Student: The target is the HTH LytTR-type domain of MW2284, an uncharacterized HTH-type transcriptional regulator from Staphylococcus aureus.

Target sequence: LVGYIDKEIHIINVSDVITFQVINKNVTAITSNQKFKLKLRLYELEKQLPQHFIRISKSEIVNKYYIEKLLLEPNGLIRMYLKDAHYTYSSRRYLKSIKERLSI

Starting minibinder: SREEQLRLVDRFIEDTEEILEELRALGVPYEVEASAEGFDLDPDNPERLFRNSPFGDRPPEELSPSERREQAERKARVLAALRKIRRRLSQ

Co-folded model of the target and the binder:
């Protein structure tokens, strides 16, 4: 997977990615150490990722192996606690898919 | 962090917009320029905007027509408040 930090081109090991997020209109791969900009749209990335990457919102795909726990929030969203103290939220649209993919 | 706060607020905006779109599909109009007056615009605690929500997380199709109108009005105001918080976080 090819990613960018400024003008530098990096080869990213997909298994190191905790989550892919849309940040300032850019799809961004987030690892423990760095954030890499990608030249792919999130839906294109979703098609080529291994099955353990789960779309949780219009703007985020998470690596399920880095999910440490989940909480239901009062507003119906799922708070997901990820490796290295990262956390994020699903959207309601993806809730059914998330439950199926995680067998919860 | 400021980045985490922006992401939380953006997720709340996304969810609120989806609910409003569902209500519109059920025939409930809402104001595009709703007022955020009376809401606590604390960027550190945006979840407070959902405090005392009258219908919780009930799907719009389970609400009566009058409940749908009330929910649409409140959600439009919450959305306006979330957008103000987002602007403050982006400065």
């Amino acid at each position: 997977l090819v990613g960018y930090i400024d003008k530098e081109i990096h080869i990213i090991n997909v298994s190191d990615v905790i989550t892919f997020q849309v940040i300032n209109k850019n799809v961004t791969a987030i690892t423990s150490n760095q954030k890499f900009k990608l030249k792919l749209r999130l839906y294109e990335l979703e098609k080529q990722l291994p099955q353990h990457f789960i779309r949780i919102s219009k703007s985020e795909i998470v690596n399920k192996y880095y999910i440490e726990k989940l909480l239901l929030e009062p507003n119906g969203l799922i708070r997901m606690y990820l490796k290295d103290a990262h956390y994020t939220y699903s959207s309601r649209r993806y809730l059914k898919s998330i439950k199926e993919r995680l067998s919860i | 962090s400021r980045e985490e706060q922006l992401r939380l607020v953006d997720r709340f905006i996304e969810d609120t917009e989806e609910i409003l779109e569902e209500l519109r599909a059920l025939g409930v109009p809402y104001e595009v320029e709703a007022s955020a007056e009376g809401f606590d615009l604390d960027p550190d605690n945006p979840e407070r905007l959902f405090r005392n929500s009258p219908f919780g997380d009930r799907p719009p199709e389970e609400l009566s027509p009058s409940e749908r109108r009330e929910q649409a009005e409140r959600k439009a105001r919450v959305l306006a408040a979330l957008r103000k918080i987002r602007r403050r976080l982006s400065q």

Tutor: All structures and effects on binding here are computed predictions, not measurements.

Student: The first candidate changes the binder's Val32 to Pro, Glu37 to Asp and Asp57 to Gly. What happens?

Tutor: These loop residues have no assignable contacts, because the starting design cannot be placed reliably on the target. The candidate is predicted to bind just as poorly, so the start remains our reference, the best design so far.

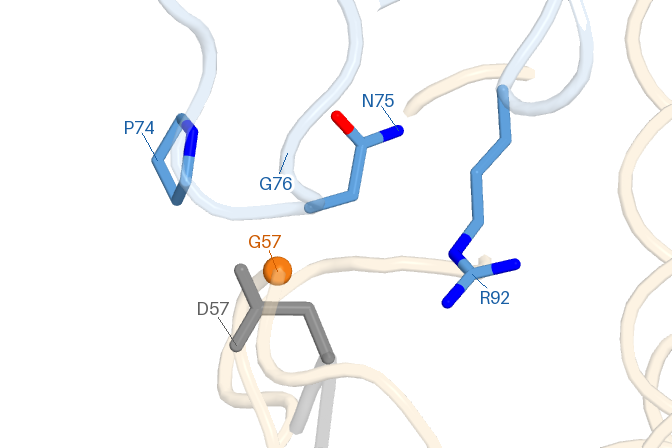
Binder Asp57 to Gly near target Pro74, Asn75, Gly76 and Arg92, with the old side chain gray, the new residue orange and the target blue. The close-ups each come from a single predicted structure, whose polar contacts are dashed; the discussion ignores those that don't recur across predictions.

Student: What about Arg11 to His, Glu14 to Trp and Glu21 to Gln?

Tutor: All lie in the binder's first helix, with no known partners. Predicted binding is no better, and the binder's position stays uncertain.

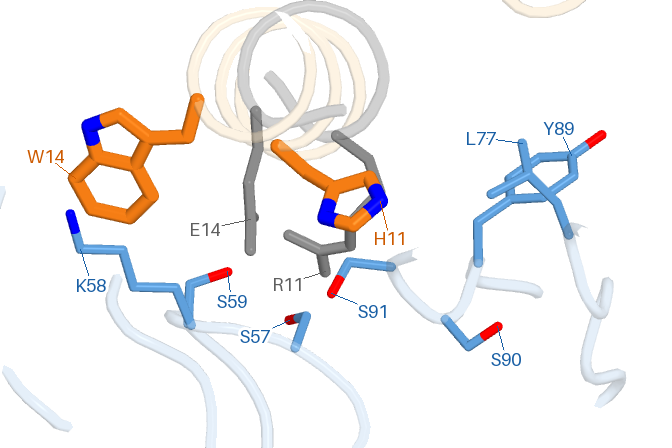
Arg11 to His and Glu14 to Trp, with target residues including Ser57, Lys58, Ser59 and Tyr89.

Student: And Glu3 to Trp alone?

Tutor: This puts a large aromatic group near the start of that helix. It is predicted to leave binding equally poor.

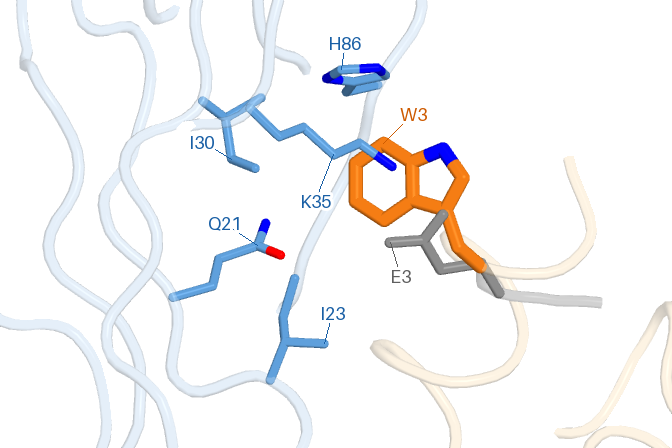
Glu3 to Trp, with target Gln21, Ile23, Ile30, Lys35 and His86.

Student: Next come Phe12 to Leu, Glu14 to Arg, Leu20 to Ile and Phe39 to Gly.

Tutor: The first three are in the first helix, and the fourth removes a ring from a loop. Together they make no predicted difference, and there is still no dependable interface to interpret.

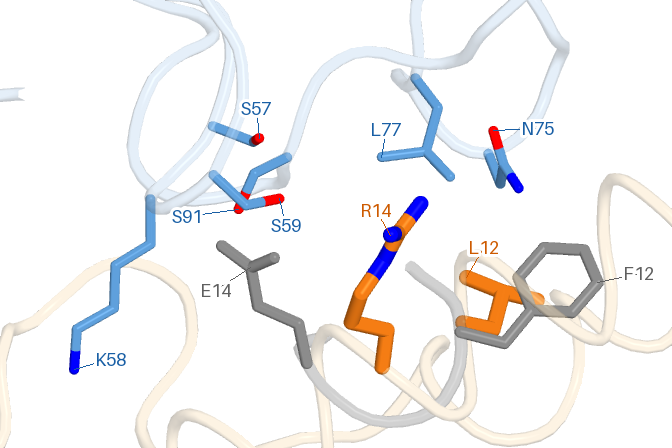
Glu14 to Arg and Phe12 to Leu, with target residues including Lys58, Ser59 and Leu77.

Student: How do Arg2 to Ser, Pro29 to Ser, Phe39 to Ile and Asp57 to Leu fare?

Tutor: Binder Arg2 is in the first helix and the others are in loops. This candidate is predicted to bind as poorly as the reference.

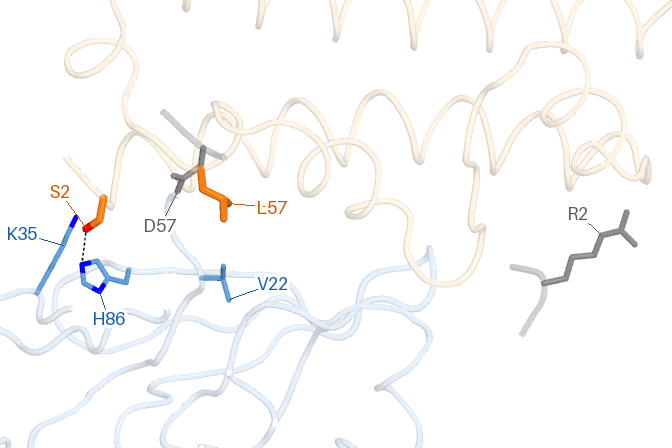
Asp57 to Leu and Arg2 to Ser, with the old binder overlaid on the new pose beside target Val22, Lys35 and His86.

Student: What does Asp57 to Gly do by itself?

Tutor: It removes a negative charge and allows the loop more flexibility. The predicted effect is neutral, with the binder's placement still unresolved.

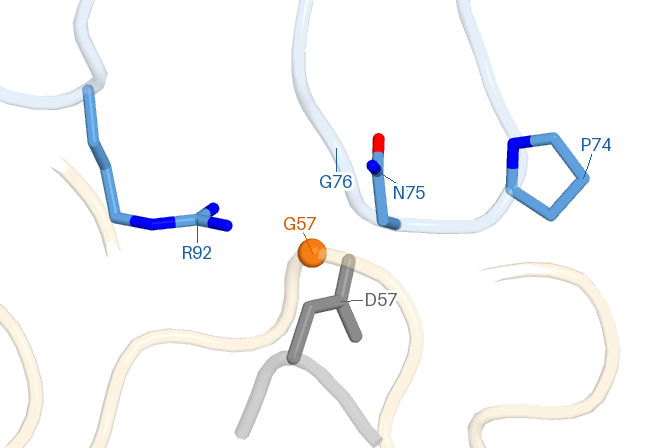
Asp57 to Gly, with target Pro74, Asn75, Gly76 and Arg92.

Student: And Glu4 to Val, Asp15 to Tyr and Ile19 to Lys?

Tutor: These first-helix mutations are predicted neither to boost nor to diminish binding. That says little about the positions themselves, since such a poor reference can hide harm.

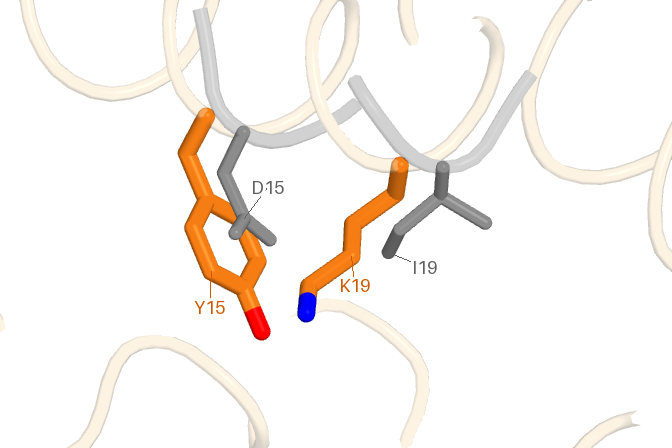
Asp15 to Tyr and Ile19 to Lys, with the old binder overlaid on the new pose and no target residue near enough to draw.

Student: What about Glu31 to Asp, Val32 to Pro, Glu67 to Gln and Lys75 to Gln?

Tutor: The first two sit in a loop and the others in the third helix, none with established contacts. The combination is predicted to boost binding and becomes the reference. The binder now has a definite position, in which its Gln75 hydrogen-bonds to target Arg92. The other three make no consistent contact.

Replacing a positive lysine with a neutral amide may remove repulsion from that arginine while supplying a hydrogen-bond acceptor. However, the mutations arrive together, and the others could matter through the binder's shape.

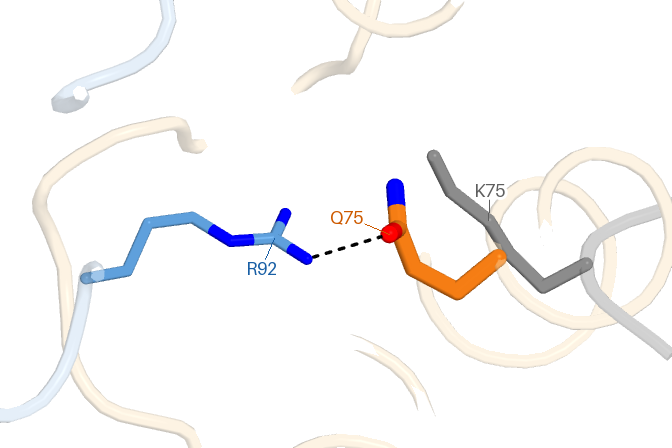
Lys75 to Gln, with target Arg92.

Student: From there, what happens with Arg51 to Ile, Glu61 to Thr and Gln71 to Trp?

Tutor: Binder Arg51, in the second helix, only grazes target Asn75. Its loop residue Glu61 and third-helix Gln71 have no lasting contact. The candidate is predicted to bind far worse and is dropped. It no longer settles convincingly on the target, which those sparse contacts do not explain.

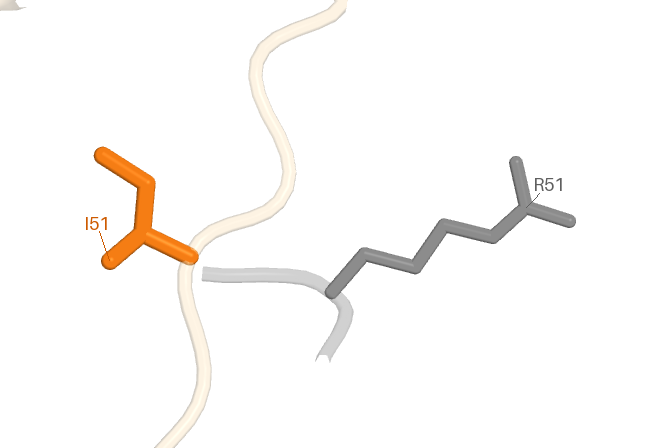
Arg51 to Ile, with the old binder overlaid on the new pose and no target residue within drawing range.

Student: Next are Arg11 to Asn, Glu22 to Tyr and Phe50 to Ile.

Tutor: Binder Arg11 hydrogen-bonds to target Ser57, Ser59, Thr88 and the Tyr89 backbone, and forms a salt bridge with target Glu60. Further along the first helix, Glu22 pairs with target Arg93. Phe50, in the binder's second helix, rests against target Asn75, Leu77 and Arg92, with a backbone hydrogen bond to that asparagine.

The set is predicted to be damaging, so the reference stays. Asn11 keeps only the bonds to the target's serines, Tyr22 finds no regular partner, and Ile50 retains just its backbone bond. Elsewhere, binder Phe12, Asp15 and Asp57 lose packing, while Glu3 and Arg7 gain contacts around target Gln21, Ile23 and Asn24. Asparagine lacks arginine's reach and charge, and isoleucine lacks a broad ring, so several losses probably contribute.

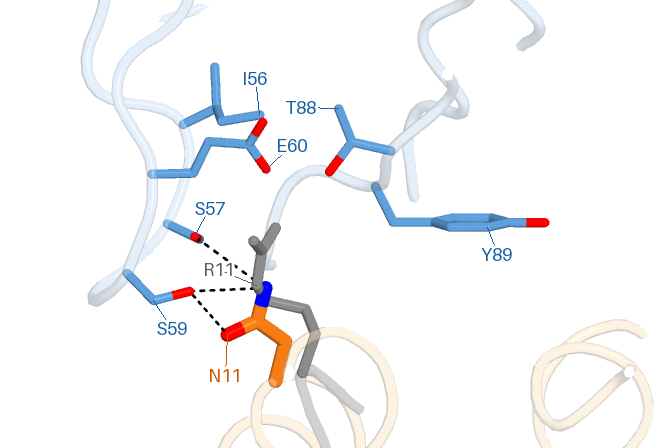
Arg11 to Asn, with target residues including Ser57, Ser59, Glu60, Thr88 and Tyr89.

Student: How about Asp57 to Gly with Glu61 to Ser and Glu62 to Gln?

Tutor: Of these loop residues, only Asp57 has a regular contact, against target Leu95. The mutations are predicted to be tolerated, with binding about the same, and are not kept. Gly57 merely brushes target Pro74, Asn75, Gly76 and Arg92. Gains and losses elsewhere may cancel: for example, binder Glu14 gains a salt bridge to target Lys58, while binder Phe50 loses its packing against target Leu77.

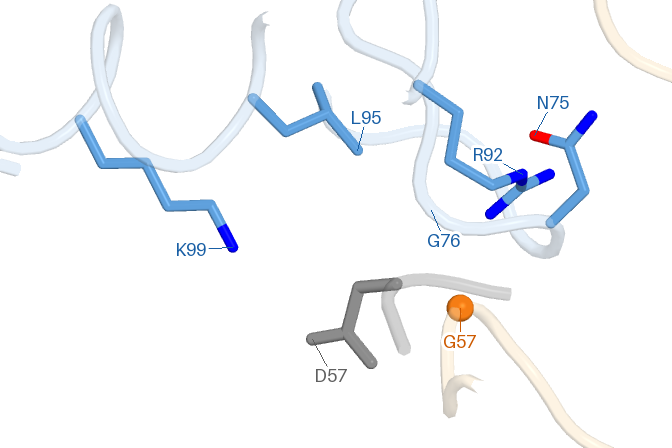
Asp57 to Gly, with target Asn75, Gly76, Arg92, Leu95 and Lys99.

Student: And Asp57 to Gly with Gln5 to Arg and Phe39 to Leu?

Tutor: Again Asp57 starts against target Leu95, while Gln5 in the first helix and Phe39 in a loop have no persistent target partner. This candidate is predicted to bind better, and all three mutations enter the reference.

Arg5 and Leu39 still lack partners, Gly57 lightly touches target Asn75, Gly76, Arg92 and Leu95, and binder Glu14 gains a hydrogen bond to target Ser59. A subtle repositioning might be responsible. The glycine brings no gain in earlier candidates, so it cannot take the credit alone.

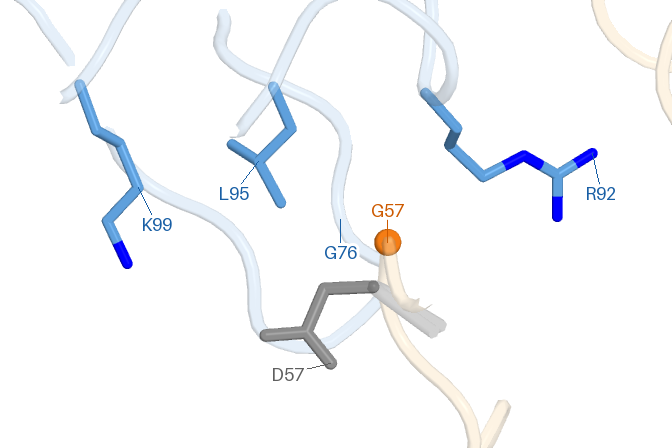
Asp57 to Gly, with target Gly76, Arg92, Leu95 and Lys99.

Student: What does Glu14 to Arg do on its own?

Tutor: Binder Glu14 lies against target Lys58 and has that hydrogen bond to Ser59. Reversing its charge is predicted to diminish binding greatly, and the mutation is discarded. The binder loses its reliable placement, plausibly because arginine is repelled by the lysine and cannot accept a hydrogen bond as glutamate does. The earlier candidate containing this mutation has no defined interface to lose.

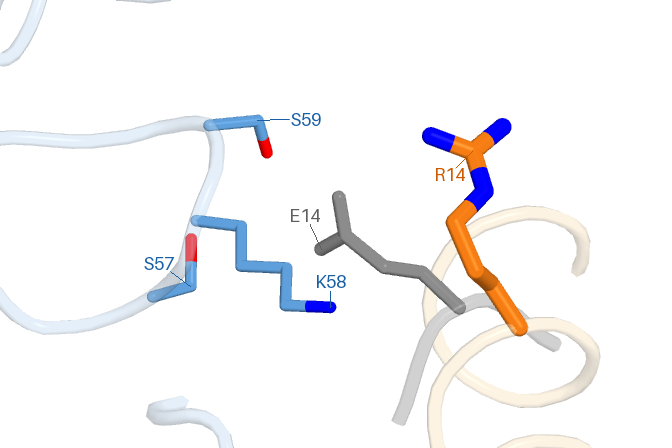
Glu14 to Arg, with target Ser57, Lys58 and Ser59.

Student: And Gln71 to His?

Tutor: In the current reference, this third-helix glutamine just reaches target Arg92. Histidine is predicted to be advantageous and is carried forward. It touches the arginine just as lightly, so although the gain belongs to this mutation, the contacts do not explain it.

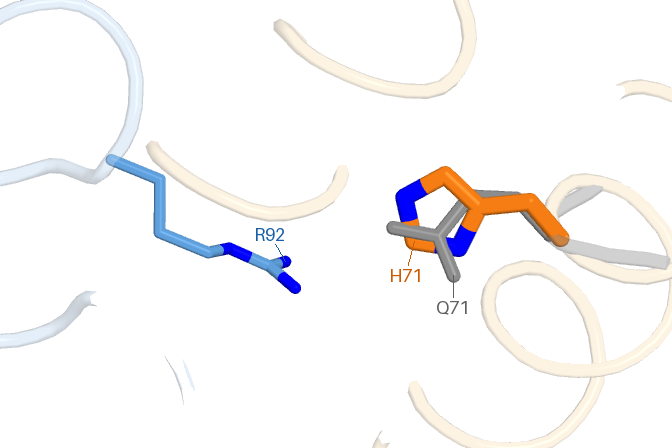
Gln71 to His, with target Arg92.

Student: What about Glu4 to Ala, Leu8 to Arg, Asp15 to Arg and Gly57 to Phe?

Tutor: In the binder's first helix, Glu4 has no stable contact, but Leu8 nestles against target Tyr87 and Tyr89. Binder Asp15 lies against target Ser91 and Arg92, forming a salt bridge with the arginine and a hydrogen bond to its backbone. Binder Gly57 skims target Asn75, Gly76 and Leu95.

These mutations are predicted to be severely damaging, and the reference stands. No trustworthy placement remains. Arg15 would face a like charge, Arg8 might spoil hydrophobic packing, and Phe57 could crowd the loop, but their effects cannot be separated.

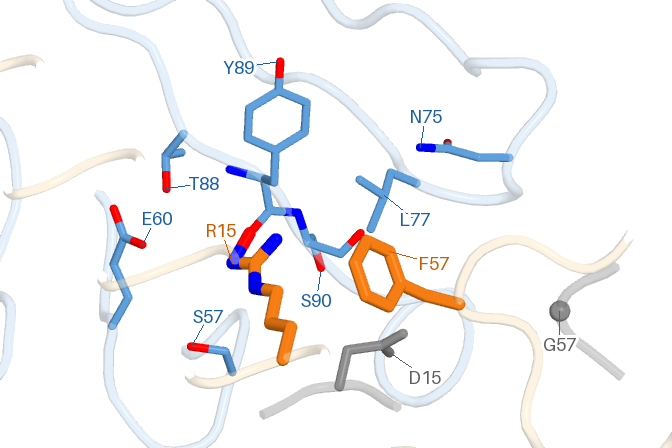
Asp15 to Arg and Gly57 to Phe, with target residues including Ser57, Glu60, Asn75, Leu77 and Tyr89.

Student: Which design comes out best overall?

Tutor: The one combining Gln5 to Arg, Glu31 to Asp, Val32 to Pro, Phe39 to Leu, Asp57 to Gly, Glu67 to Gln, Gln71 to His and Lys75 to Gln. It is predicted to bind far better than the start, with moderate confidence in its interface.

Final sequence: SREERLRLVDRFIEDTEEILEELRALGVPYDPEASAEGLDLDPDNPERLFRNSPFGGRPPEELSPSQRREHAERQARVLAALRKIRRRLSQ

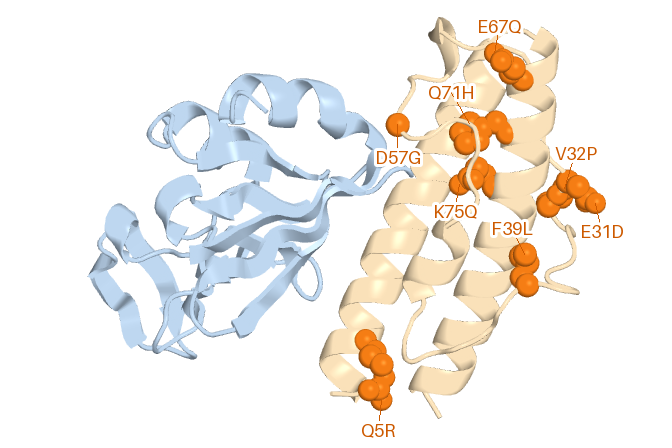
The whole final complex, with the target pale blue, the binder pale orange and side chains that differ from the start as orange spheres.

Student: So what does this target want from a binder?

Tutor: The predictions favor a first helix that combines hydrophobic packing with matched charges. Binder Leu8 covers target Tyr87 and Tyr89, Phe12 meets target Leu77 and Tyr89, and Ile19 leans on target Arg92. A long, positive Arg11 reaches target Glu60 and the polar groups around it. Acidic Glu14 suits target Lys58 and Ser59, while Asp15 suits target Arg92.

Beyond that helix, they favor aromatic Phe50 against target Asn75, Leu77 and Arg92, with the binder's neutral Gln75 and His71 near the same arginine. They argue against a positive charge at binder position 14. Less certainly, since the mutations come in groups, they also discourage positive residues at binder positions 8, 15 and 75, shortening Arg11, and removing the ring of Phe50.